# Side-chain replacements in a minibinder against inorganic pyrophosphatase

The target was inorganic pyrophosphatase from Chitinophagaceae.

Target sequence: MYVLHPWHGGHYGTNAPAQVNALIEISQGSRAKYEIDKVTGLLKLDRVIYSSFHYPVNYGFIPKTLGEDNDPLDILVICSESIQPLCLVEAKVIGNMQMIDNGEKDDKIIAVASKDPSVNHTSEIGDLPPHFFAVLRNYFEQYKVLENKKVLIDEFQDKATAFRIINDSIERYAQRFPEHTQNK

Starting binder: SEEKERLYKRSEELFERVLKFLENPDLDDPDYLDKRDRVFMKMFEAFLAILQKGPDYAKAREVLDEIEELLQ

In silico complex, binder last:
Amino acid sequence: MYVLHPWHGGHYGTNAPAQVNALIEISQGSRAKYEIDKVTGLLKLDRVIYSSFHYPVNYGFIPKTLGEDNDPLDILVICSESIQPLCLVEAKVIGNMQMIDNGEKDDKIIAVASKDPSVNHTSEIGDLPPHFFAVLRNYFEQYKVLENKKVLIDEFQDKATAFRIINDSIERYAQRFPEHTQNK
Amino acid sequence: SEEKERLYKRSEELFERVLKFLENPDLDDPDYLDKRDRVFMKMFEAFLAILQKGPDYAKAREVLDEIEELLQ
């Protein structure tokens, strides 16, 4: 069976960083933690979360990006629907959630699904409820405590900062994997 | 709108009660962790109902009522 590797074979989008392609790994509402296997490109069940935690938003990564943690740059996609794993979603970037996980920075881009007319009027983190990020932070922290991990949410950052993070991750990927970025 | 702001304020007040709920885990309640998860997920459900174009304020009120009942 032919399988395109979603990280190396996908693309971050021609309108990056303002609009990116997000490859969904974990549907909103899922207790199953999926991730793309770096070697094969197949969607792999990492684990079923034993606790009652369910992912509150659609979760995935931006193709052809590399974070400082040597993984693809993570993205949370707000959508009125649960999005199937392996679905490619055009996402409008509105901000970033910076986490500290075991002393390392872990950025999570915050975006809205561009093709969802019910939410695509959202343009910046200031358009979200004032306590949205406090609720989100507390939920992730409660989940990580159950896994015996210490997570500290450092700050929520505007879209200008998110754009720089995306551009840096695109450049970092190109430096690490030049063979995947020679295509014009 | 005034209703959007009123519902966001109500949601914020409920979240303060959620934080108190978390500070005092009821280890004798076998449903404690499920209640906690349901409260958070309903918070996100309410956010979406209020945020969306053509907001569903009736649904948002219903969801917030459910959170309040779970916290009792």

Every structure and binding outcome described here was computed rather than measured.

## K53R

K53R was evaluated against the starting binder, and the predicted effect on binding was favorable. The loop lysine had formed a backbone hydrogen bond with target S118 and rested against S118 and H121. Arginine kept these contacts and added hydrogen bonds to target N120 and the P117 backbone, a plausible benefit of its donor-rich guanidinium group. This became the working design.

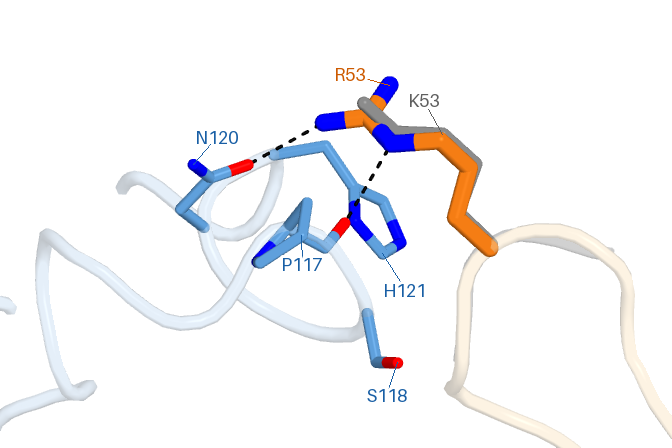
K53R beside target P117, S118, N120 and H121, with the old side chain gray, the new one orange and target residues blue. Throughout, dashed lines are the polar contacts of just the one model drawn; only those that persist from model to model count as bonds in the text.

## F15L/D37V/R53Q

With F15L/D37V/R53Q, the binder was expected to bind far less readily than the working design. It could not be placed reliably, so its new contacts were unknown. Previously, F15 in helix 1 had lain against target A134, V135 and N138, D37 in helix 2 had touched target S52, and R53 had supplied its loop hydrogen bonds. Disturbing any of these could have mattered.

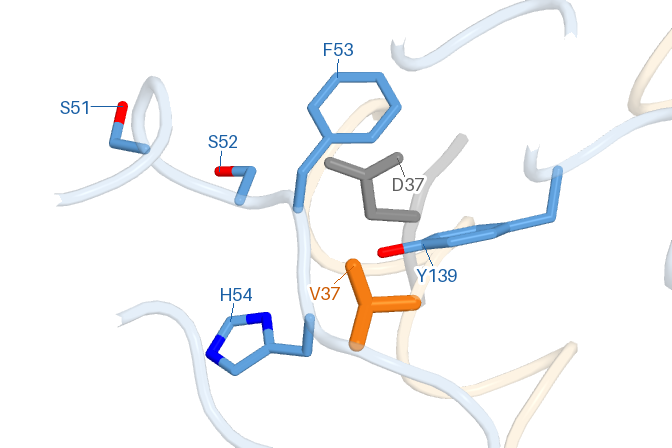
D37V with target S51, S52, F53, H54 and Y139.

## S11N/F40M/F47L

Introducing S11N/F40M/F47L greatly decreased predicted affinity. In helix 1, N11 preserved serine's hydrogen bond to target H131. In helix 2, M40 touched target Q142 instead of V135, N138 and Y139, while L47 kept most of phenylalanine's partners but missed target P129. Poorer coverage of this largely nonpolar surface was a likely cause, although no replacement was tested alone.

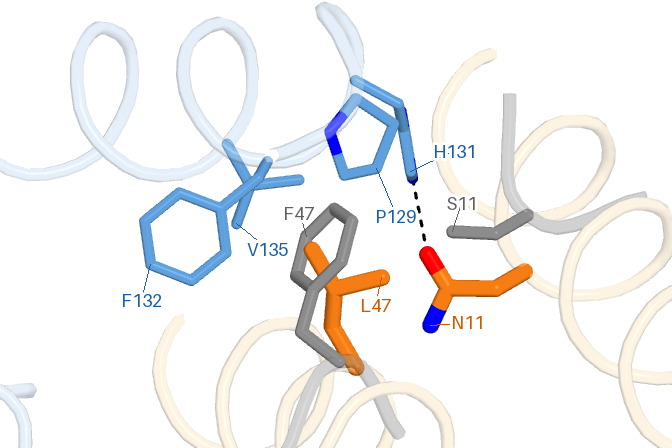
F47L and S11N near target P129, H131, F132 and V135.

## Y8L/L27Y/L48F

After Y8L/L27Y/L48F, modelled binding improved. Position 48 in helix 2 exchanged target S80 for the more hydrophobic I78 and C79. Loop residue 27, previously without a consistent partner, reached target L146, while L8 in helix 1 only grazed target P129 and H131, where tyrosine had packed. The new nonpolar contacts may have outweighed that loss, and all three replacements entered the working design.

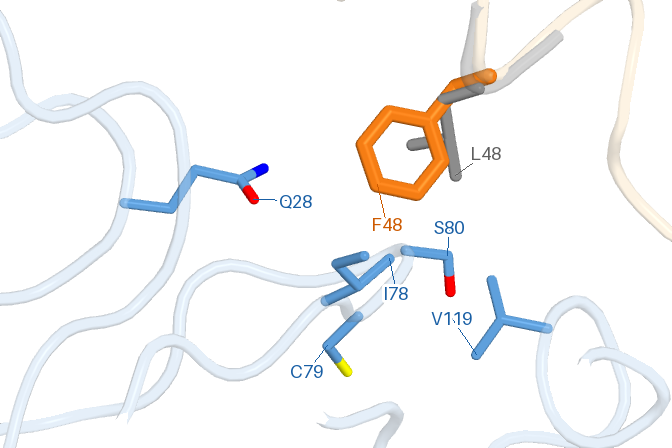
L48F with target Q28, I78, C79, S80 and V119.

## F15Y

Built into the working design, F15Y was predicted to leave binding about the same. Tyrosine still lay against target A134 and V135 and added hydrogen bonds to N138 and the A134 backbone, but binder L22 lost target Q142. New hydrogen bonds often gain little because they replace bonds to water. The working design kept F15.

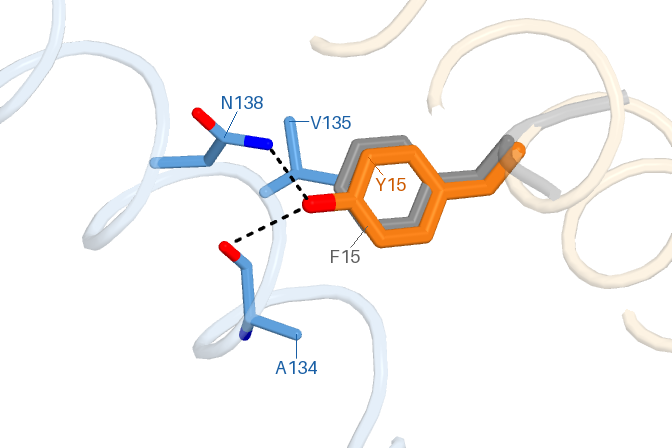
F15Y beside target A134, V135 and N138.

## M41Q/L51H/Q52F

Predicted binding strength for M41Q/L51H/Q52F was lower than for the working design. In helix 2, Q41 hydrogen-bonded to target H54 but gave up methionine's packing against P56 and Y139. Position 51 traded a hydrogen bond with target H121 for one with the D127 backbone, and loop position 52 moved from target S118 to I78 and V119. Binder R53 also lost its bonds to the target backbone, suggesting that the new contacts came at the cost of the loop's fit.

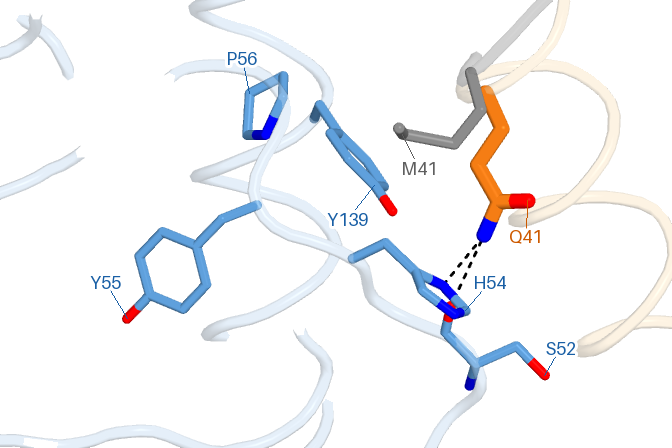
M41Q among target S52, H54, Y55, P56 and Y139.

## E12D/M41L/F44H

The prediction for E12D/M41L/F44H was strongly unfavorable. F44 in helix 2 had nestled among target P56, F132, V135, L136 and Y139, whereas the more polar histidine bonded to Q28. L41 had no lasting target contact, position 12 in helix 1 lost target H131, and the binder shifted. Vacating that hydrophobic pocket probably contributed.

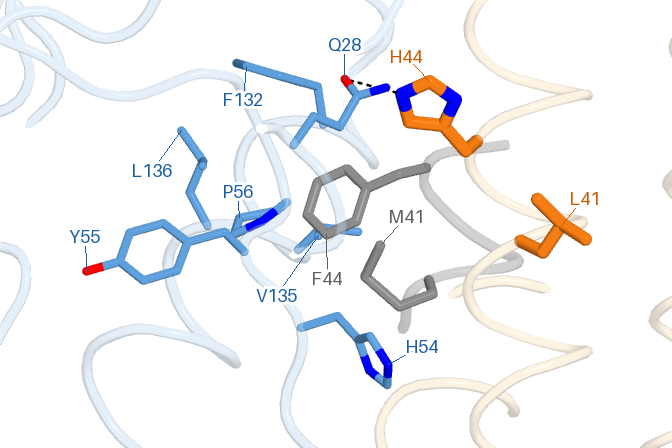
F44H and M41L with target residues including Q28, H54, P56 and F132.

## E12G/F47G/F48W

Carrying E12G/F47G/F48W, the binder was expected to bind much less readily. No trustworthy bound arrangement emerged. The glycines removed side chains that had covered target H131 and, for F47, also P129, F132 and V135. Glycine tends to destabilize helices as well, so this design said little about whether tryptophan suited position 48.

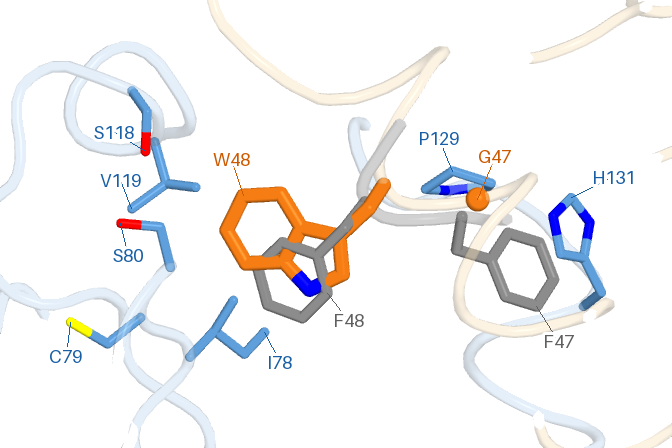
F48W and F47G with target residues including I78, C79, P129 and H131.

## F15V/V18F/Q52P

Introducing F15V/V18F/Q52P increased predicted affinity. The smaller V15 kept target V135 and exchanged A134 and N138 for H131, while binder L19 and L22 picked up target N138. Residue 18 in helix 1 had no consistent target partner before or after. P52 kept target S118, added V119 and may have stiffened the loop, and binder D37 gained a hydrogen bond to target S51. Some packing was lost elsewhere, and the individual contributions could not be separated. All three replacements joined the working design.

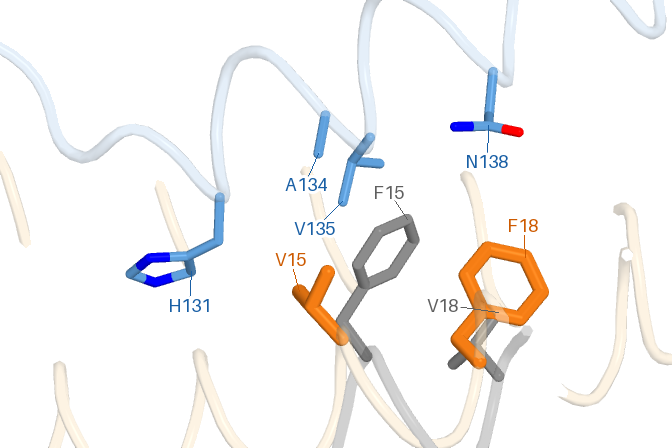
F15V and V18F with target H131, A134, V135 and N138.

## F44L

Modelled binding deteriorated sharply after F44L. Leucine still touched target P56 and V135 but no longer reached F132, L136 or Y139. Because this replacement came alone, it gave the clearest evidence about position 44: being hydrophobic was apparently not enough, and the pocket seemed to favor phenylalanine's larger, flat ring.

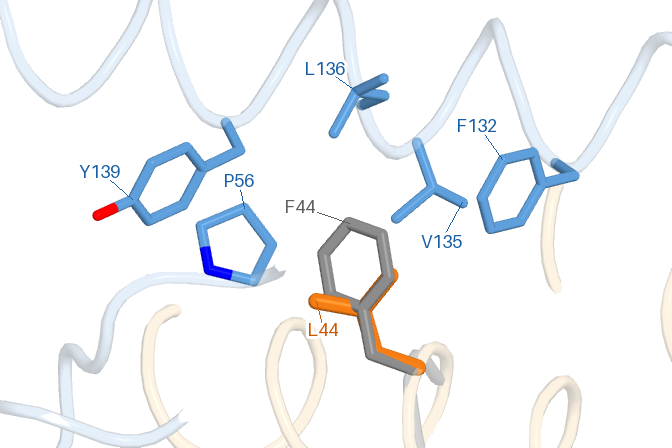
F44L among target P56, F132, V135, L136 and Y139.

## S11Q/D34N/D37Y

In the working design, S11Q/D34N/D37Y loosened predicted binding. Q11 touched target H131 without serine's hydrogen bond, and N34 in helix 2 lost aspartate's bond to target S52. Y37 still lay against target S52 and F53 but bonded to H54 instead of S51. The original side chains probably matched these polar partners better in reach and bonding geometry.

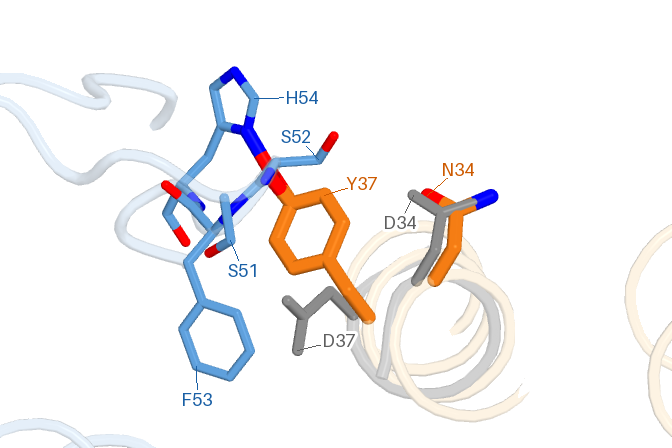
D37Y and D34N near target S51, S52, F53 and H54.

## L22Y/R36H/F44V

Computed binding strength for L22Y/R36H/F44V fell far below that of the working design. V44 retained only target P56 from the pocket, consistent with the leucine result. Y22 in helix 1 left target N138 and merely brushed Q142, while position 36 in helix 2 moved from target Q142 to F53 and N138. An underfilled pocket was a likely contributor, though the other replacements may have added to the loss.

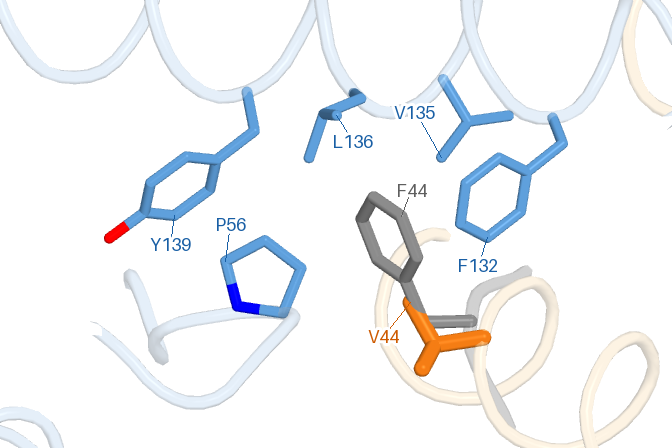
F44V with target P56, F132, V135, L136 and Y139.

## R38K/F47N/F48Y

R38K/F47N/F48Y drew a strongly unfavorable prediction. In helix 2, F47 had covered target H131, F132 and V135, and F48 had met Q28 and I78. The binder now sat differently, with N47 bonding to the target's D127 backbone and Y48 to its T122. Position 38 lost only a marginal contact with target S52. Adding polarity to this hydrophobic face may have undermined the original placement.

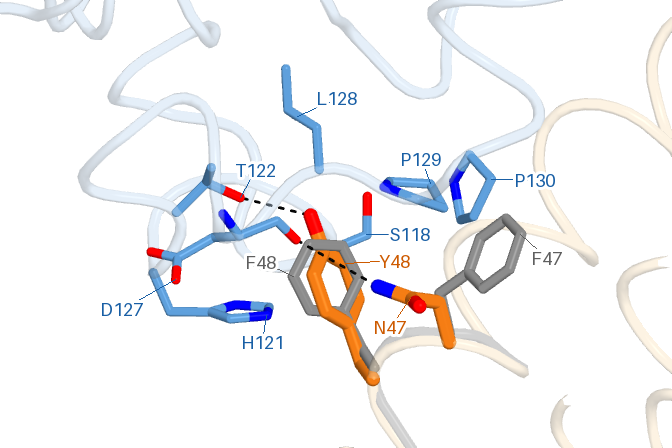
F48Y and F47N, with the old binder laid onto the new pose, near target residues including H121, T122, D127 and P129.

## D34V/D37L/F44D

With D34V/D37L/F44D, the binder was predicted to bind far less readily. Its placement was too uncertain to interpret. Chemically, the replacements reversed the existing pattern: nonpolar side chains replaced the aspartates bonded to target S52 and S51, and a charge, costly to bury, replaced the ring in the hydrophobic pocket.

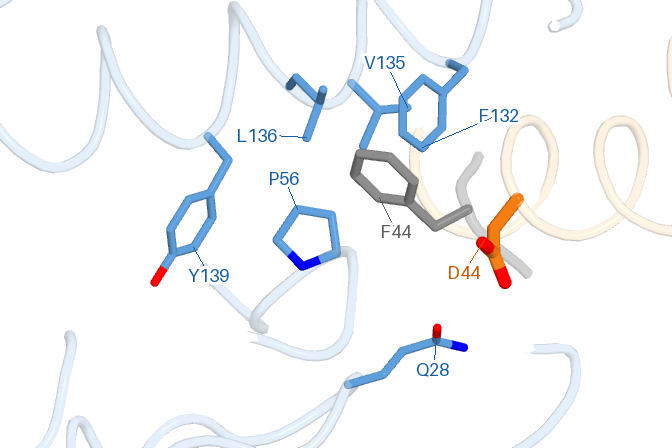
F44D with target Q28, P56, F132, V135, L136 and Y139.

## L22F/F48I/R53Y

Introducing L22F/F48I/R53Y greatly reduced computed affinity. F22 kept target N138 and Q142 and added F53, but I48 touched target S80 instead of Q28 and I78. Y53 retained target H121 while losing arginine's bonds to the P117 and S118 backbones, and binder R36 lost its bond to target Q142. These losses apparently outweighed any extra packing.

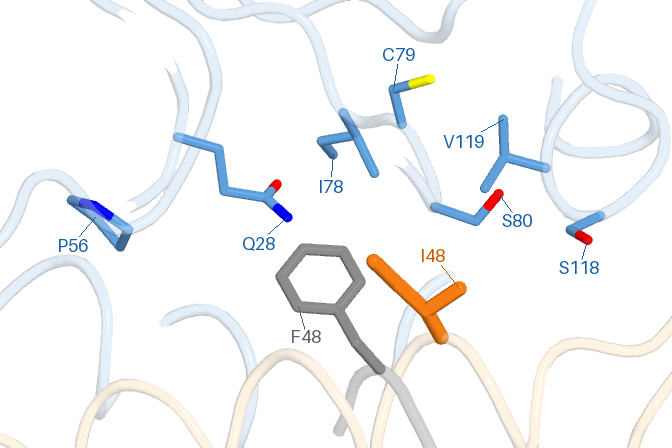
F48I with target residues including Q28, I78, C79 and S80.

## D37S/F40D/L51R

After D37S/F40D/L51R, predicted binding deteriorated severely. The binder took up a different position, with S37 away from target S51, S52 and F53. D40 bonded to target H131 rather than covering V135, N138, Y139 and Q142. R51 exchanged leucine's contact with target P129 for a salt bridge to D127, a reminder that an attractive ion pair can belong to a poorer interface.

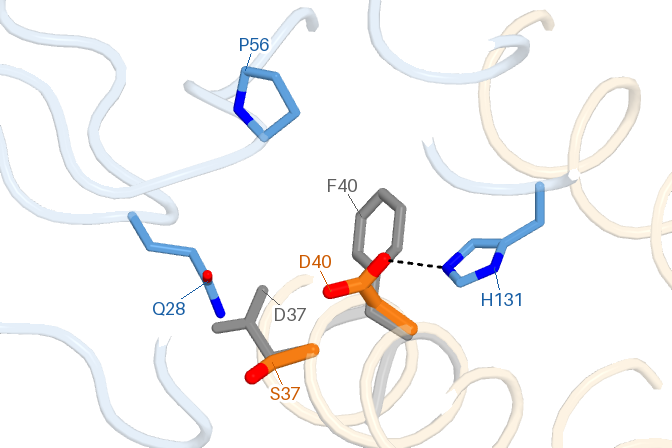
F40D and D37S, with the old binder laid onto the new pose, beside target Q28, P56 and H131.

## The final design and what the predictions favor

The best design was the one produced by F15V/V18F/Q52P, carrying Y8L/F15V/V18F/L27Y/L48F/Q52P/K53R in all. Its interface was confidently modelled, and it was predicted to bind far better than the starting binder.

Final sequence: SEEKERLLKRSEELVERFLKFLENPDYDDPDYLDKRDRVFMKMFEAFFAILPRGPDYAKAREVLDEIEELLQ

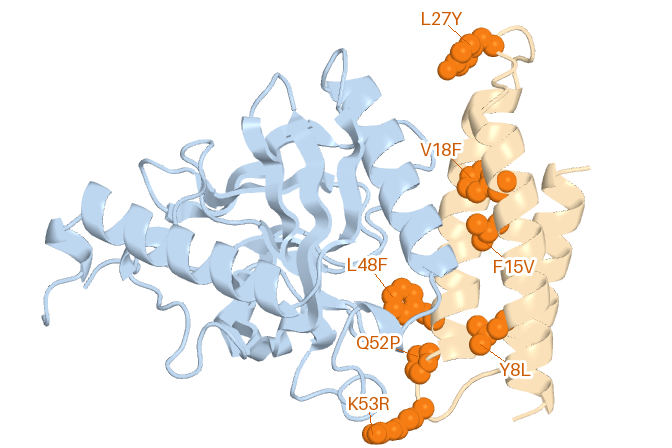
The final complex, with the target pale blue, the binder pale orange and side chains that differ from the start as orange spheres.

The predictions favor a binder whose second helix presents phenylalanines at 40, 44, 47 and 48. The evidence is firmest for F44, in the pocket formed by target P56, F132, V135, L136 and Y139; the others were changed only in combination. In the following loop, they favor arginine at 53, bonding to the backbone of target P117 and S118, with proline a good candidate at 52.

Around this core, grouped replacements suggest keeping well-matched polar side chains: binder S11 for target H131, binder D34 and D37 for target S52 and S51, and binder R36 for target Q142. Position 15 appears more permissive, accepting phenylalanine, tyrosine or, with its accompanying replacements, valine.

The predictions disfavor shrinking the core rings or replacing them with polar, charged or glycine residues. Designs that did so fared much worse, even when they formed new hydrogen bonds or a salt bridge.